# Fitting a minibinder to a Reichenbachiella carboxylesterase

How does a small helical protein cover a surface that is both greasy and polar? On our target, a pimeloyl-ACP methyl ester carboxylesterase from Reichenbachiella, helices rich in aromatic side chains sit beside loops offering charges and hydrogen-bonding groups. A binder has to accommodate both.

Here is the target: MSKTPKLYTFSNSIRLEYMAYGYGKKTLICFHGFGQNYQVFEKLATELNGYQVIGINLFFHGKSDRTSGTKYLSHEEWKKILNGFLHELGINNFSVFGYSMGGRYVASTIQSFSDRIDHCFFIAPDGIVKRSAYEFATFPLGSEQLFGFFMRNPKPFFTFLYLIEQTRLFNQWTINFSRSQLRDKGQRMKVYKSWVMLRKFRLSQKTLIKLLNTAPFQSAFIFGKYDNIIQPKRHFHFLSQLKKAKVTILDTGHTKLLNESFSKIADFLSSYQD

And here is our 68-residue starting binder: MLKFILRPFLAILSLVMYGAADSFAGNDSVSDEKKEQLEKFVDQLEKAMFGPPFDIIEPVATRYLRSQ

This is the structural model for those sequences.
Amino acid sequence: MSKTPKLYTFSNSIRLEYMAYGYGKKTLICFHGFGQNYQVFEKLATELNGYQVIGINLFFHGKSDRTSGTKYLSHEEWKKILNGFLHELGINNFSVFGYSMGGRYVASTIQSFSDRIDHCFFIAPDGIVKRSAYEFATFPLGSEQLFGFFMRNPKPFFTFLYLIEQTRLFNQWTINFSRSQLRDKGQRMKVYKSWVMLRKFRLSQKTLIKLLNTAPFQSAFIFGKYDNIIQPKRHFHFLSQLKKAKVTILDTGHTKLLNESFSKIADFLSSYQD
Amino acid sequence: MLKFILRPFLAILSLVMYGAADSFAGNDSVSDEKKEQLEKFVDQLEKAMFGPPFDIIEPVATRYLRSQ
């Protein structure tokens, strides 16, 4: 496969940059977490036999963009975009993988393409359990506008960081790192645009449970035992209602989970090659 | 009272730092200690929005899920 990234153009305002790794006849489409790109999946490709691994840069990452249309990405819109992508690449059946933010895309994809999915992987998936901070920050007609205002005019945030620094409740490196994340306008607008766009881009647990329990494919969920962001405990009630899912808890945290999941994905896929 | 005024800042910062934590995944140049510190910070910001320490979150999350 090409070592050069490719660009899929759905419209003048909607583009997906992607990279294909490996030479197999089976396809695994991978969705990364926030601030990442397709490069995080190169190592996964080296661990799979018989697979082409396609890493998609999600909107506002790399050269991927969505600059027109409605504020919120809908499942219908994603279905149209991905269907055109699959058609252009000649892909009929595929497996799907998503880490953190990418889990929202997995859920939408399996809803729209369930009869074309071979296997489905959720790695510390965002969007199954609502996070209060996210729901508050992106709430329409108030908090969302304030979010946009602060990302365009960050001085109050630097004042806020200075004030919480004085409380000595938070680690100094963490405060300094927060400043670095807020310094660049491009980065601030990427955060704002990405998370606002995704507010409605999830399935309810009821819908996802019904989908996974009636689907023709098998699913795997991988969580980190010490994950403080996508906490396995908060997902146990949801997971207990799944009839066909394999659930694995690895002895690690959120940020290390992605790479540590790769061998588990390889093991899972090898058990179904027969 | 103070939490009421600070909630927008805490929520937005939590979301910004959640994104930063994801960006560290697969980045071997960032120490495990810093990765852990960042994850804890995201959790601390969210907890500070709505009250006492983390041991309250699980029951609230369960009740919330059932209301869906």

Every complex we discuss is a model, and every binding outcome is computed rather than measured. Each round mutates the best binder so far, which we call the template.

## Round 1

Predicted affinity for the p.Phe9Leu/p.Val16Ile/p.Lys34Gln variant goes up. On the binder's first helix, Leu9 gives up target Pro156 but keeps Phe150, Phe157 and Phe160, so an aromatic ring seems unnecessary there. Ile16 trades target Leu182 and Val191 for Met151. On the second helix, Gln34 meets target Trp173, as lysine did. We cannot divide the credit, and all three mutations enter the template.

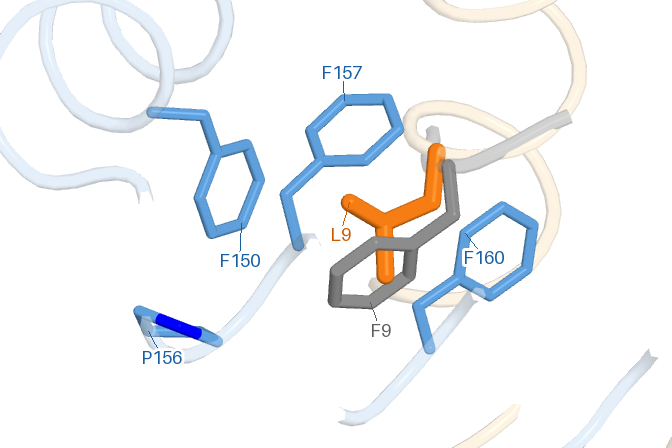
Binder p.Phe9Leu beside target Phe150, Pro156, Phe157 and Phe160, with the old side chain gray, the new one orange and target residues blue. Each close-up shows one of several predicted models, with close polar atoms joined by dashes; a bond that most other predictions lack is treated as absent in the text.

## Round 2

The binder is altered by p.Leu9Val/p.Gln37Glu, and its predicted grip loosens. The shorter Val9 loses target Phe150, while Glu37, on the second helix, leaves target Trp173 for Asn171. Either reduced packing or the added charge could be responsible. We keep the template.

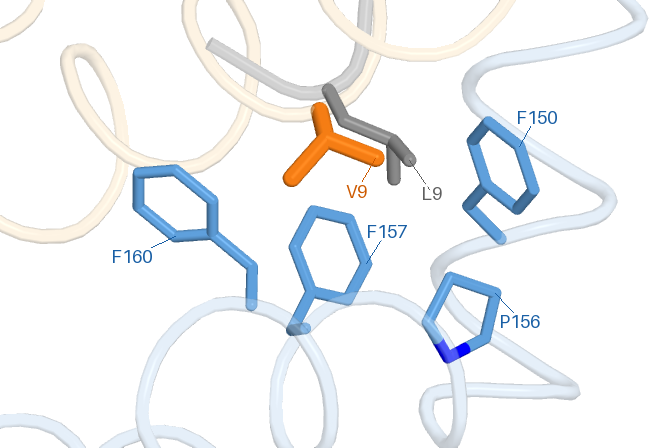
Binder p.Leu9Val with target Phe150, Pro156, Phe157 and Phe160.

## Round 3

When p.Ala20Thr/p.Asp22Ala/p.Lys47Glu is applied, binding should weaken sharply. In the template, binder Asp22 hydrogen-bonds to target Ser100, His254 and the Phe34 backbone, and reaches Gln36 through its own backbone. Alanine only grazes these residues. Thr20 adds target Gln181, and position 47 has no lasting contact either way, so the lost polar network is our likeliest explanation.

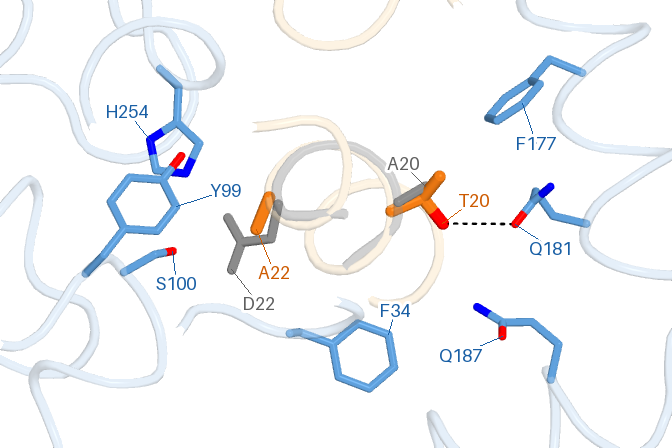
Binder p.Asp22Ala/p.Ala20Thr with target Phe34, Ser100, Phe177, Gln181 and His254.

## Round 4

Predicted affinity for p.Leu13Ile/p.Gly19Leu/p.Met49Phe falls steeply. In the template, Leu13 rests against target Phe157, Phe160 and Leu161, Gly19 brushes target Phe34, and Met49 covers target Ala133 and Phe136. Added bulk might crowd the interface, but the variant has no reliable modeled placement, so we cannot inspect its contacts.

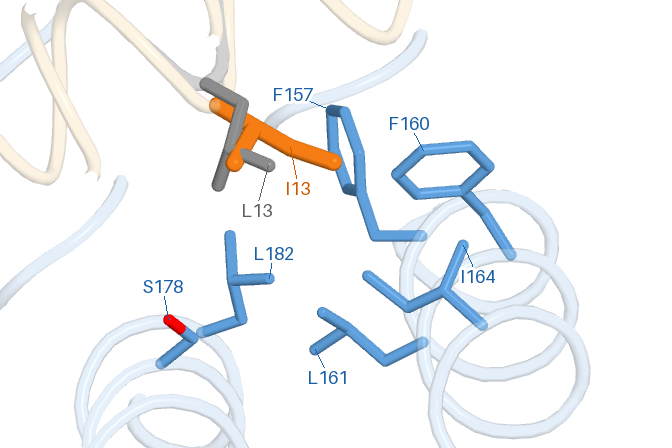
Binder p.Leu13Ile with target Phe157, Phe160 and Leu161.

## Round 5

We alter the binder by p.Leu10Ile/p.Leu15Ser/p.Lys35Leu, and its modeled grip loosens greatly. Ile10 and Leu35 keep their respective target partners, Phe160 and Thr255. Leu15, however, nestles among target Tyr134, Phe147 and Trp195, whereas serine offers only a backbone hydrogen bond to Trp195. Emptying that aromatic pocket is probably costly.

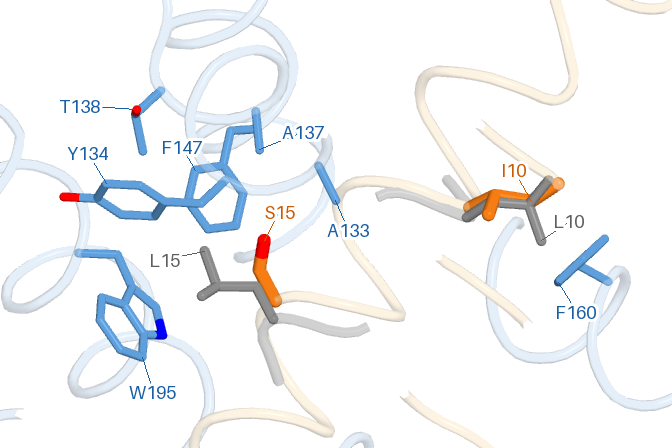
Binder p.Leu15Ser/p.Leu10Ile with target Tyr134, Phe147, Phe160 and Trp195.

## Round 6

With p.Leu10Ala/p.Ala20Met/p.Ala21Lys, the interaction should become much weaker. Ala10 still touches target Phe160. Met20 leaves target Phe177 for Phe34, Gln181, Gln187 and Val191, while Lys21 reaches target Ile229, Ile230 and His254 and hydrogen-bonds to Ser100. These extra contacts do not explain the decline, although burying lysine's charge may carry a penalty.

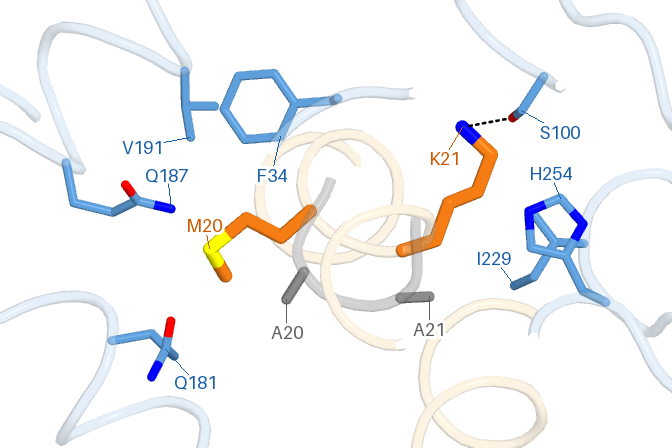
Binder p.Ala21Lys/p.Ala20Met with target Phe34, Ser100, Gln181, Ile229 and His254.

## Round 7

Predicted affinity for p.Tyr18Asp/p.Phe41Met/p.Leu45Ala drops a long way. Binder Tyr18 lies against target Trp195 and Ile229 and hydrogen-bonds to Ser100 and Asp126. Aspartate gains a salt bridge to target Arg131 but loses Trp195 and both hydrogen bonds. On the second helix, Met41 sheds target Phe170 and Ile175, and Ala45 offers Phe170 less surface. Shrinking all three side chains plausibly outweighs the new bridge.

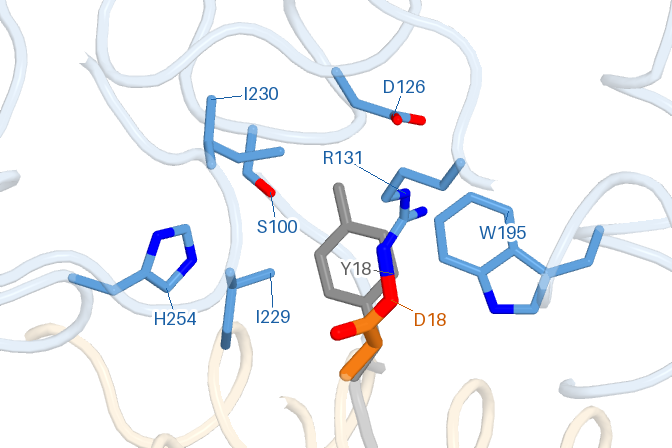
Binder p.Tyr18Asp with target Ser100, Asp126, Arg131, Trp195 and Ile229.

## Round 8

The binder receives p.Ile16Val/p.Tyr18Phe/p.Gln37Glu, and its computed grip slackens. Phe18 preserves the ring's packing but, lacking a hydroxyl, cannot hydrogen-bond to target Ser100 or Asp126. Val16 keeps target Met151 and adds Leu182, and Glu37 again abandons target Trp173. Since Glu37 also appears in round 2, we cannot simply blame the missing hydroxyl.

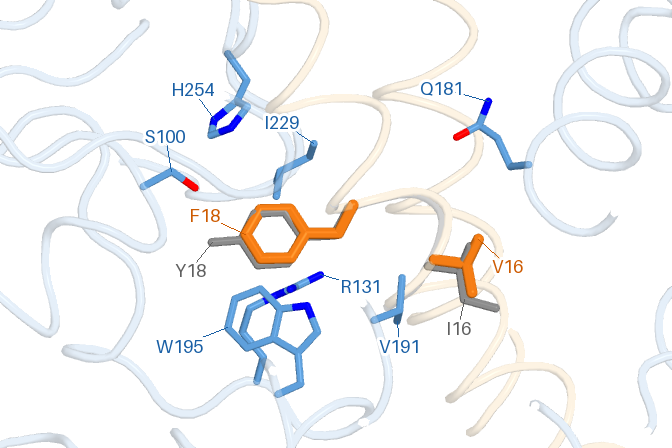
Binder p.Tyr18Phe/p.Ile16Val with target Ser100, Arg131, Trp195 and Ile229.

## Round 9

When p.Leu9Tyr/p.Leu15Ile/p.Gln34Leu is applied, binding should weaken. Tyr9 adds target Pro156, Ile15 keeps all three aromatic neighbors, and Leu34 still meets target Trp173. These contacts offer no clear explanation, though nearby binder Ala11 loses target Phe136 and Ala137, which may reflect a shifted fit.

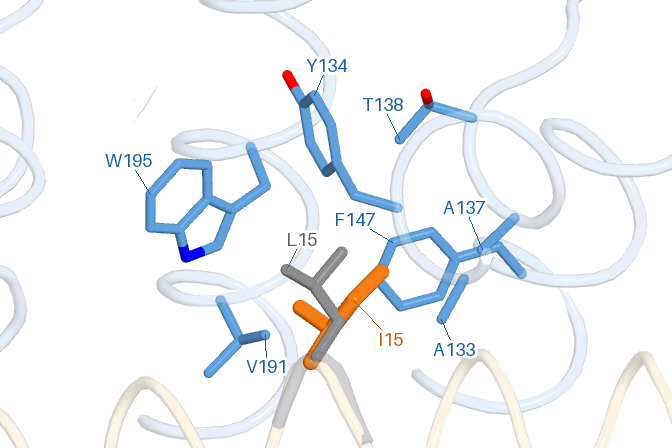
Binder p.Leu15Ile with target Tyr134, Phe147 and Trp195.

## Round 10

Predicted affinity for p.Pro8Gln/p.Ala20Gln rises. Gln8 retains proline's contacts with target Phe136 and Leu146 and adds hydrogen bonds to the backbones of Ala137 and Ser143. Gln20 keeps target Phe177 and hydrogen-bonds to Gln181. Binder Phe4 also settles against target Phe136, Ser143 and Leu146. Glutamine may suit these positions because its carbon chain packs while its amide finds polar partners. The pair, untested separately, joins the template.

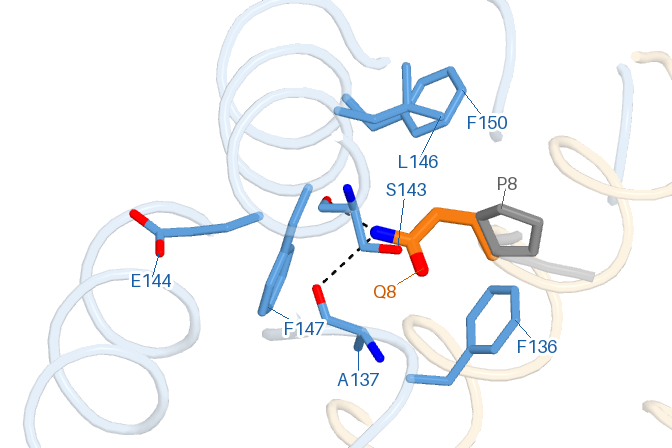
Binder p.Pro8Gln with target Phe136, Ala137, Ser143 and Leu146.

## Round 11

The second helix is altered by p.Leu38Asp/p.Phe41Tyr/p.Asp43Phe, and the predicted grip becomes far looser. Asp38 loses leucine's contact with target Phe177. Tyr41 gains a hydrogen bond to the target Asn171 backbone but loses Ile175, and Phe43 forfeits the hydrogen bond to target Gln231. Putting charge beside an aromatic patch and a ring beside polar groups probably mismatches both surfaces.

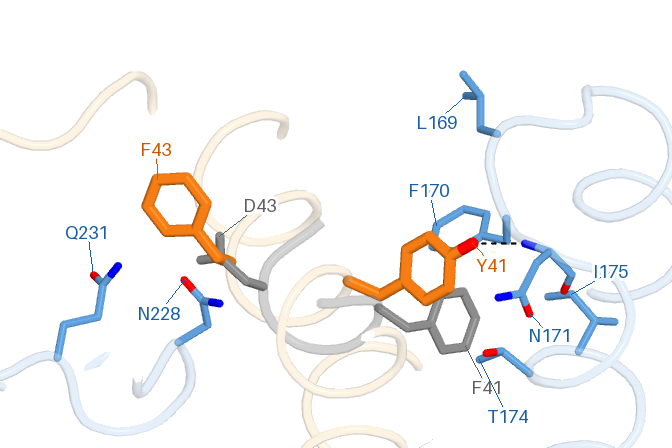
Binder p.Phe41Tyr/p.Asp43Phe with target Phe170, Asn171, Ile175 and Gln231.

## Round 12

With p.Leu9Phe/p.Ala21Leu/p.Glu46Val, binding should persist roughly unchanged. Phe9 recovers target Pro156, and Leu21 presses against target Ile229 and Thr255, which alanine only skims. Val46 keeps target Ala133 but loses glutamate's hydrogen bonds and its salt bridges to Arg131 and Arg234. Either those bonds contribute little or the new packing compensates. The template stands.

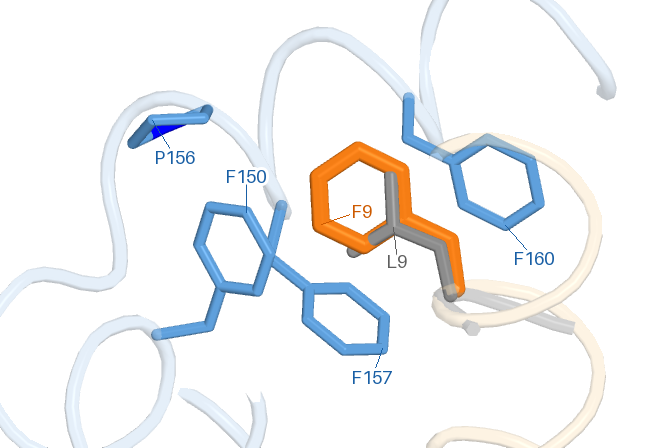
Binder p.Leu9Phe with target Phe150, Pro156, Phe157 and Phe160.

## Round 13

Predicted affinity for p.Leu10Ser/p.Tyr64Glu goes down markedly. Ser10 scarcely reaches target Phe160, which leucine covers. On the third helix, Tyr64 lies against target Thr159, Tyr162 and Leu163, whereas glutamate finds no steady partner. Both mutations remove nonpolar packing, and either could account for the drop.

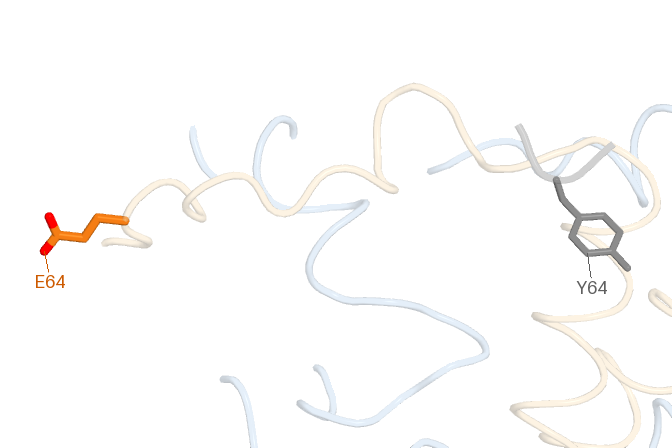
Binder p.Tyr64Glu, with the old binder overlaid on the new pose and no target residue near enough to draw.

## Round 14

The binder takes on p.Tyr18Arg/p.Ser23Ala, and its modeled grip stays about the same. Arg18 keeps target Trp195 and Ile229 and replaces tyrosine's hydrogen bonds with a salt bridge to Asp126. A long side chain with a polar partner for Asp126 may be what this position needs. Ala23 preserves the backbone-to-backbone hydrogen bond with target Phe34, which requires no serine hydroxyl. We retain the template.

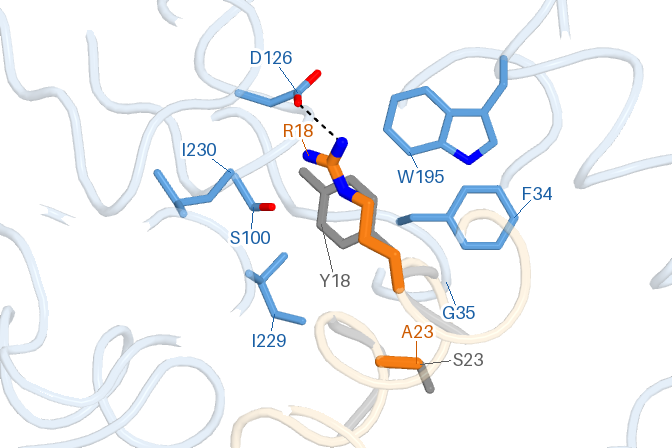
Binder p.Tyr18Arg/p.Ser23Ala with target Phe34, Asp126, Trp195 and Ile229.

## Round 15

When p.Ala21Leu/p.Lys40Ala/p.Tyr64Asn is applied, binding should weaken greatly. Leu21 packs as it does in round 12, and Ala40 gives up only a glancing contact with target Asn228. Asn64 loses all three of tyrosine's target partners, making it our main suspect, especially given round 13.

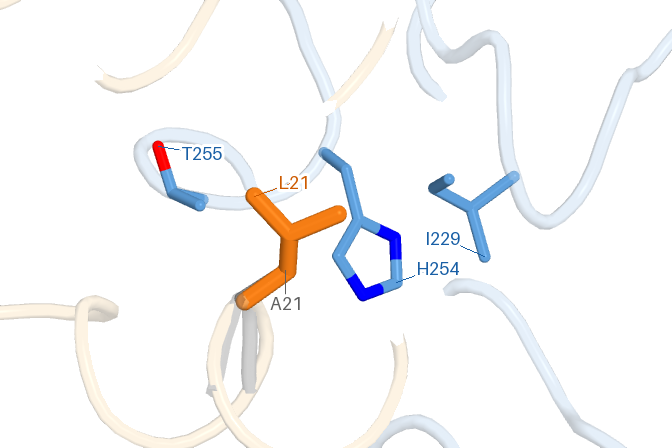
Binder p.Ala21Leu with target Ile229, His254 and Thr255.

## Round 16

Predicted affinity for p.Gln37Ala/p.Tyr64Trp holds about level. Ala37 is barely within reach of target Trp173, suggesting that glutamine's contact there is dispensable. Trp64 loses target Tyr162 but still covers Thr159 and Leu163, consistent with this patch preferring an aromatic side chain. Neither mutation is carried forward.

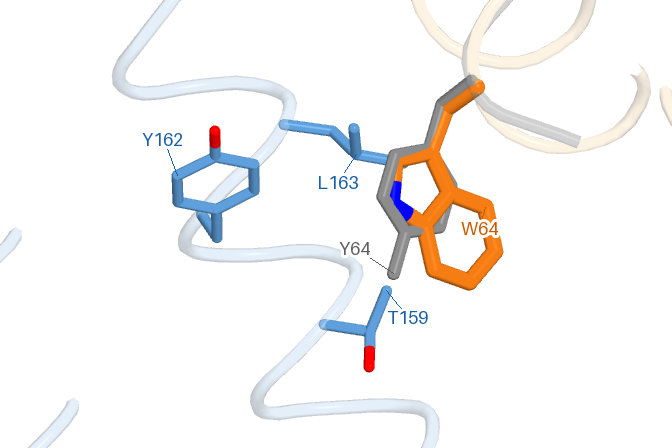
Binder p.Tyr64Trp with target Thr159, Tyr162 and Leu163.

## Round 17

The binder is altered by p.Leu9Val/p.Asp32Tyr/p.Glu46Gln, and its predicted grip loosens substantially. Val9 keeps all three target phenylalanines this time. Tyr32 loses the salt bridge to target Lys256, and Gln46 loses those to Arg131 and Arg234, along with its hydrogen bonds. The combined loss may matter, but round 12 cautions us against blaming position 46 alone.

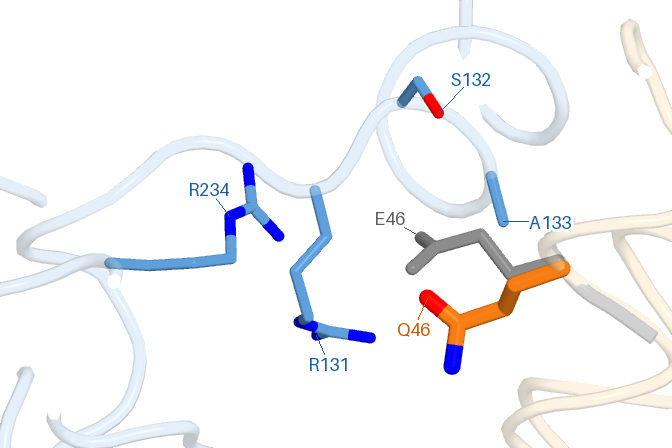
Binder p.Glu46Gln with target Arg131, Ser132, Ala133 and Arg234.

## What this target asks of a binder

Our best design is the round 10 template, carrying p.Pro8Gln/p.Phe9Leu/p.Val16Ile/p.Ala20Gln/p.Lys34Gln. Its interface is confidently modeled, and it is predicted to bind far better than the starting binder.

Here is its sequence: MLKFILRQLLAILSLIMYGQADSFAGNDSVSDEQKEQLEKFVDQLEKAMFGPPFDIIEPVATRYLRSQ

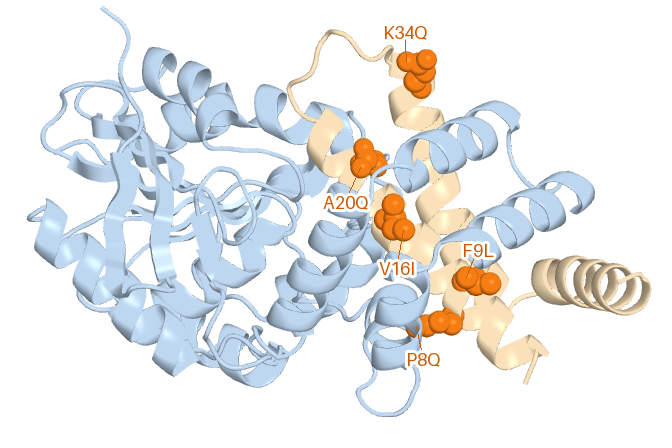
The final complex, with the target pale blue, the binder pale orange and side chains that differ from the start as orange spheres.

Because every round changes several residues, our lessons remain inferences. The predictions favor a nonpolar face along the binder's first helix, with leucine at 9, 10, 13 and 15 and isoleucine at 16. Leu38 and Phe41 extend that packing on the second helix, and tyrosine or tryptophan at 64 continues it on the third.

They also favor well-placed polar groups: binder Asp22 against target Ser100 and His254, tyrosine or arginine at 18 against target Asp126, and glutamines at 8 and 20. Binder Asp32 and Glu46 complement the target's positive charges, though Glu46 appears replaceable in some settings.

The models argue against small polar residues at binder positions 10, 15 and 64, acids at 18, 37 and 38, and removal of Asp22. Bulk at 19 and lysine at 21 also deserve caution. Overall, they favor covering the target's aromatic patches while giving its neighboring polar groups a partner.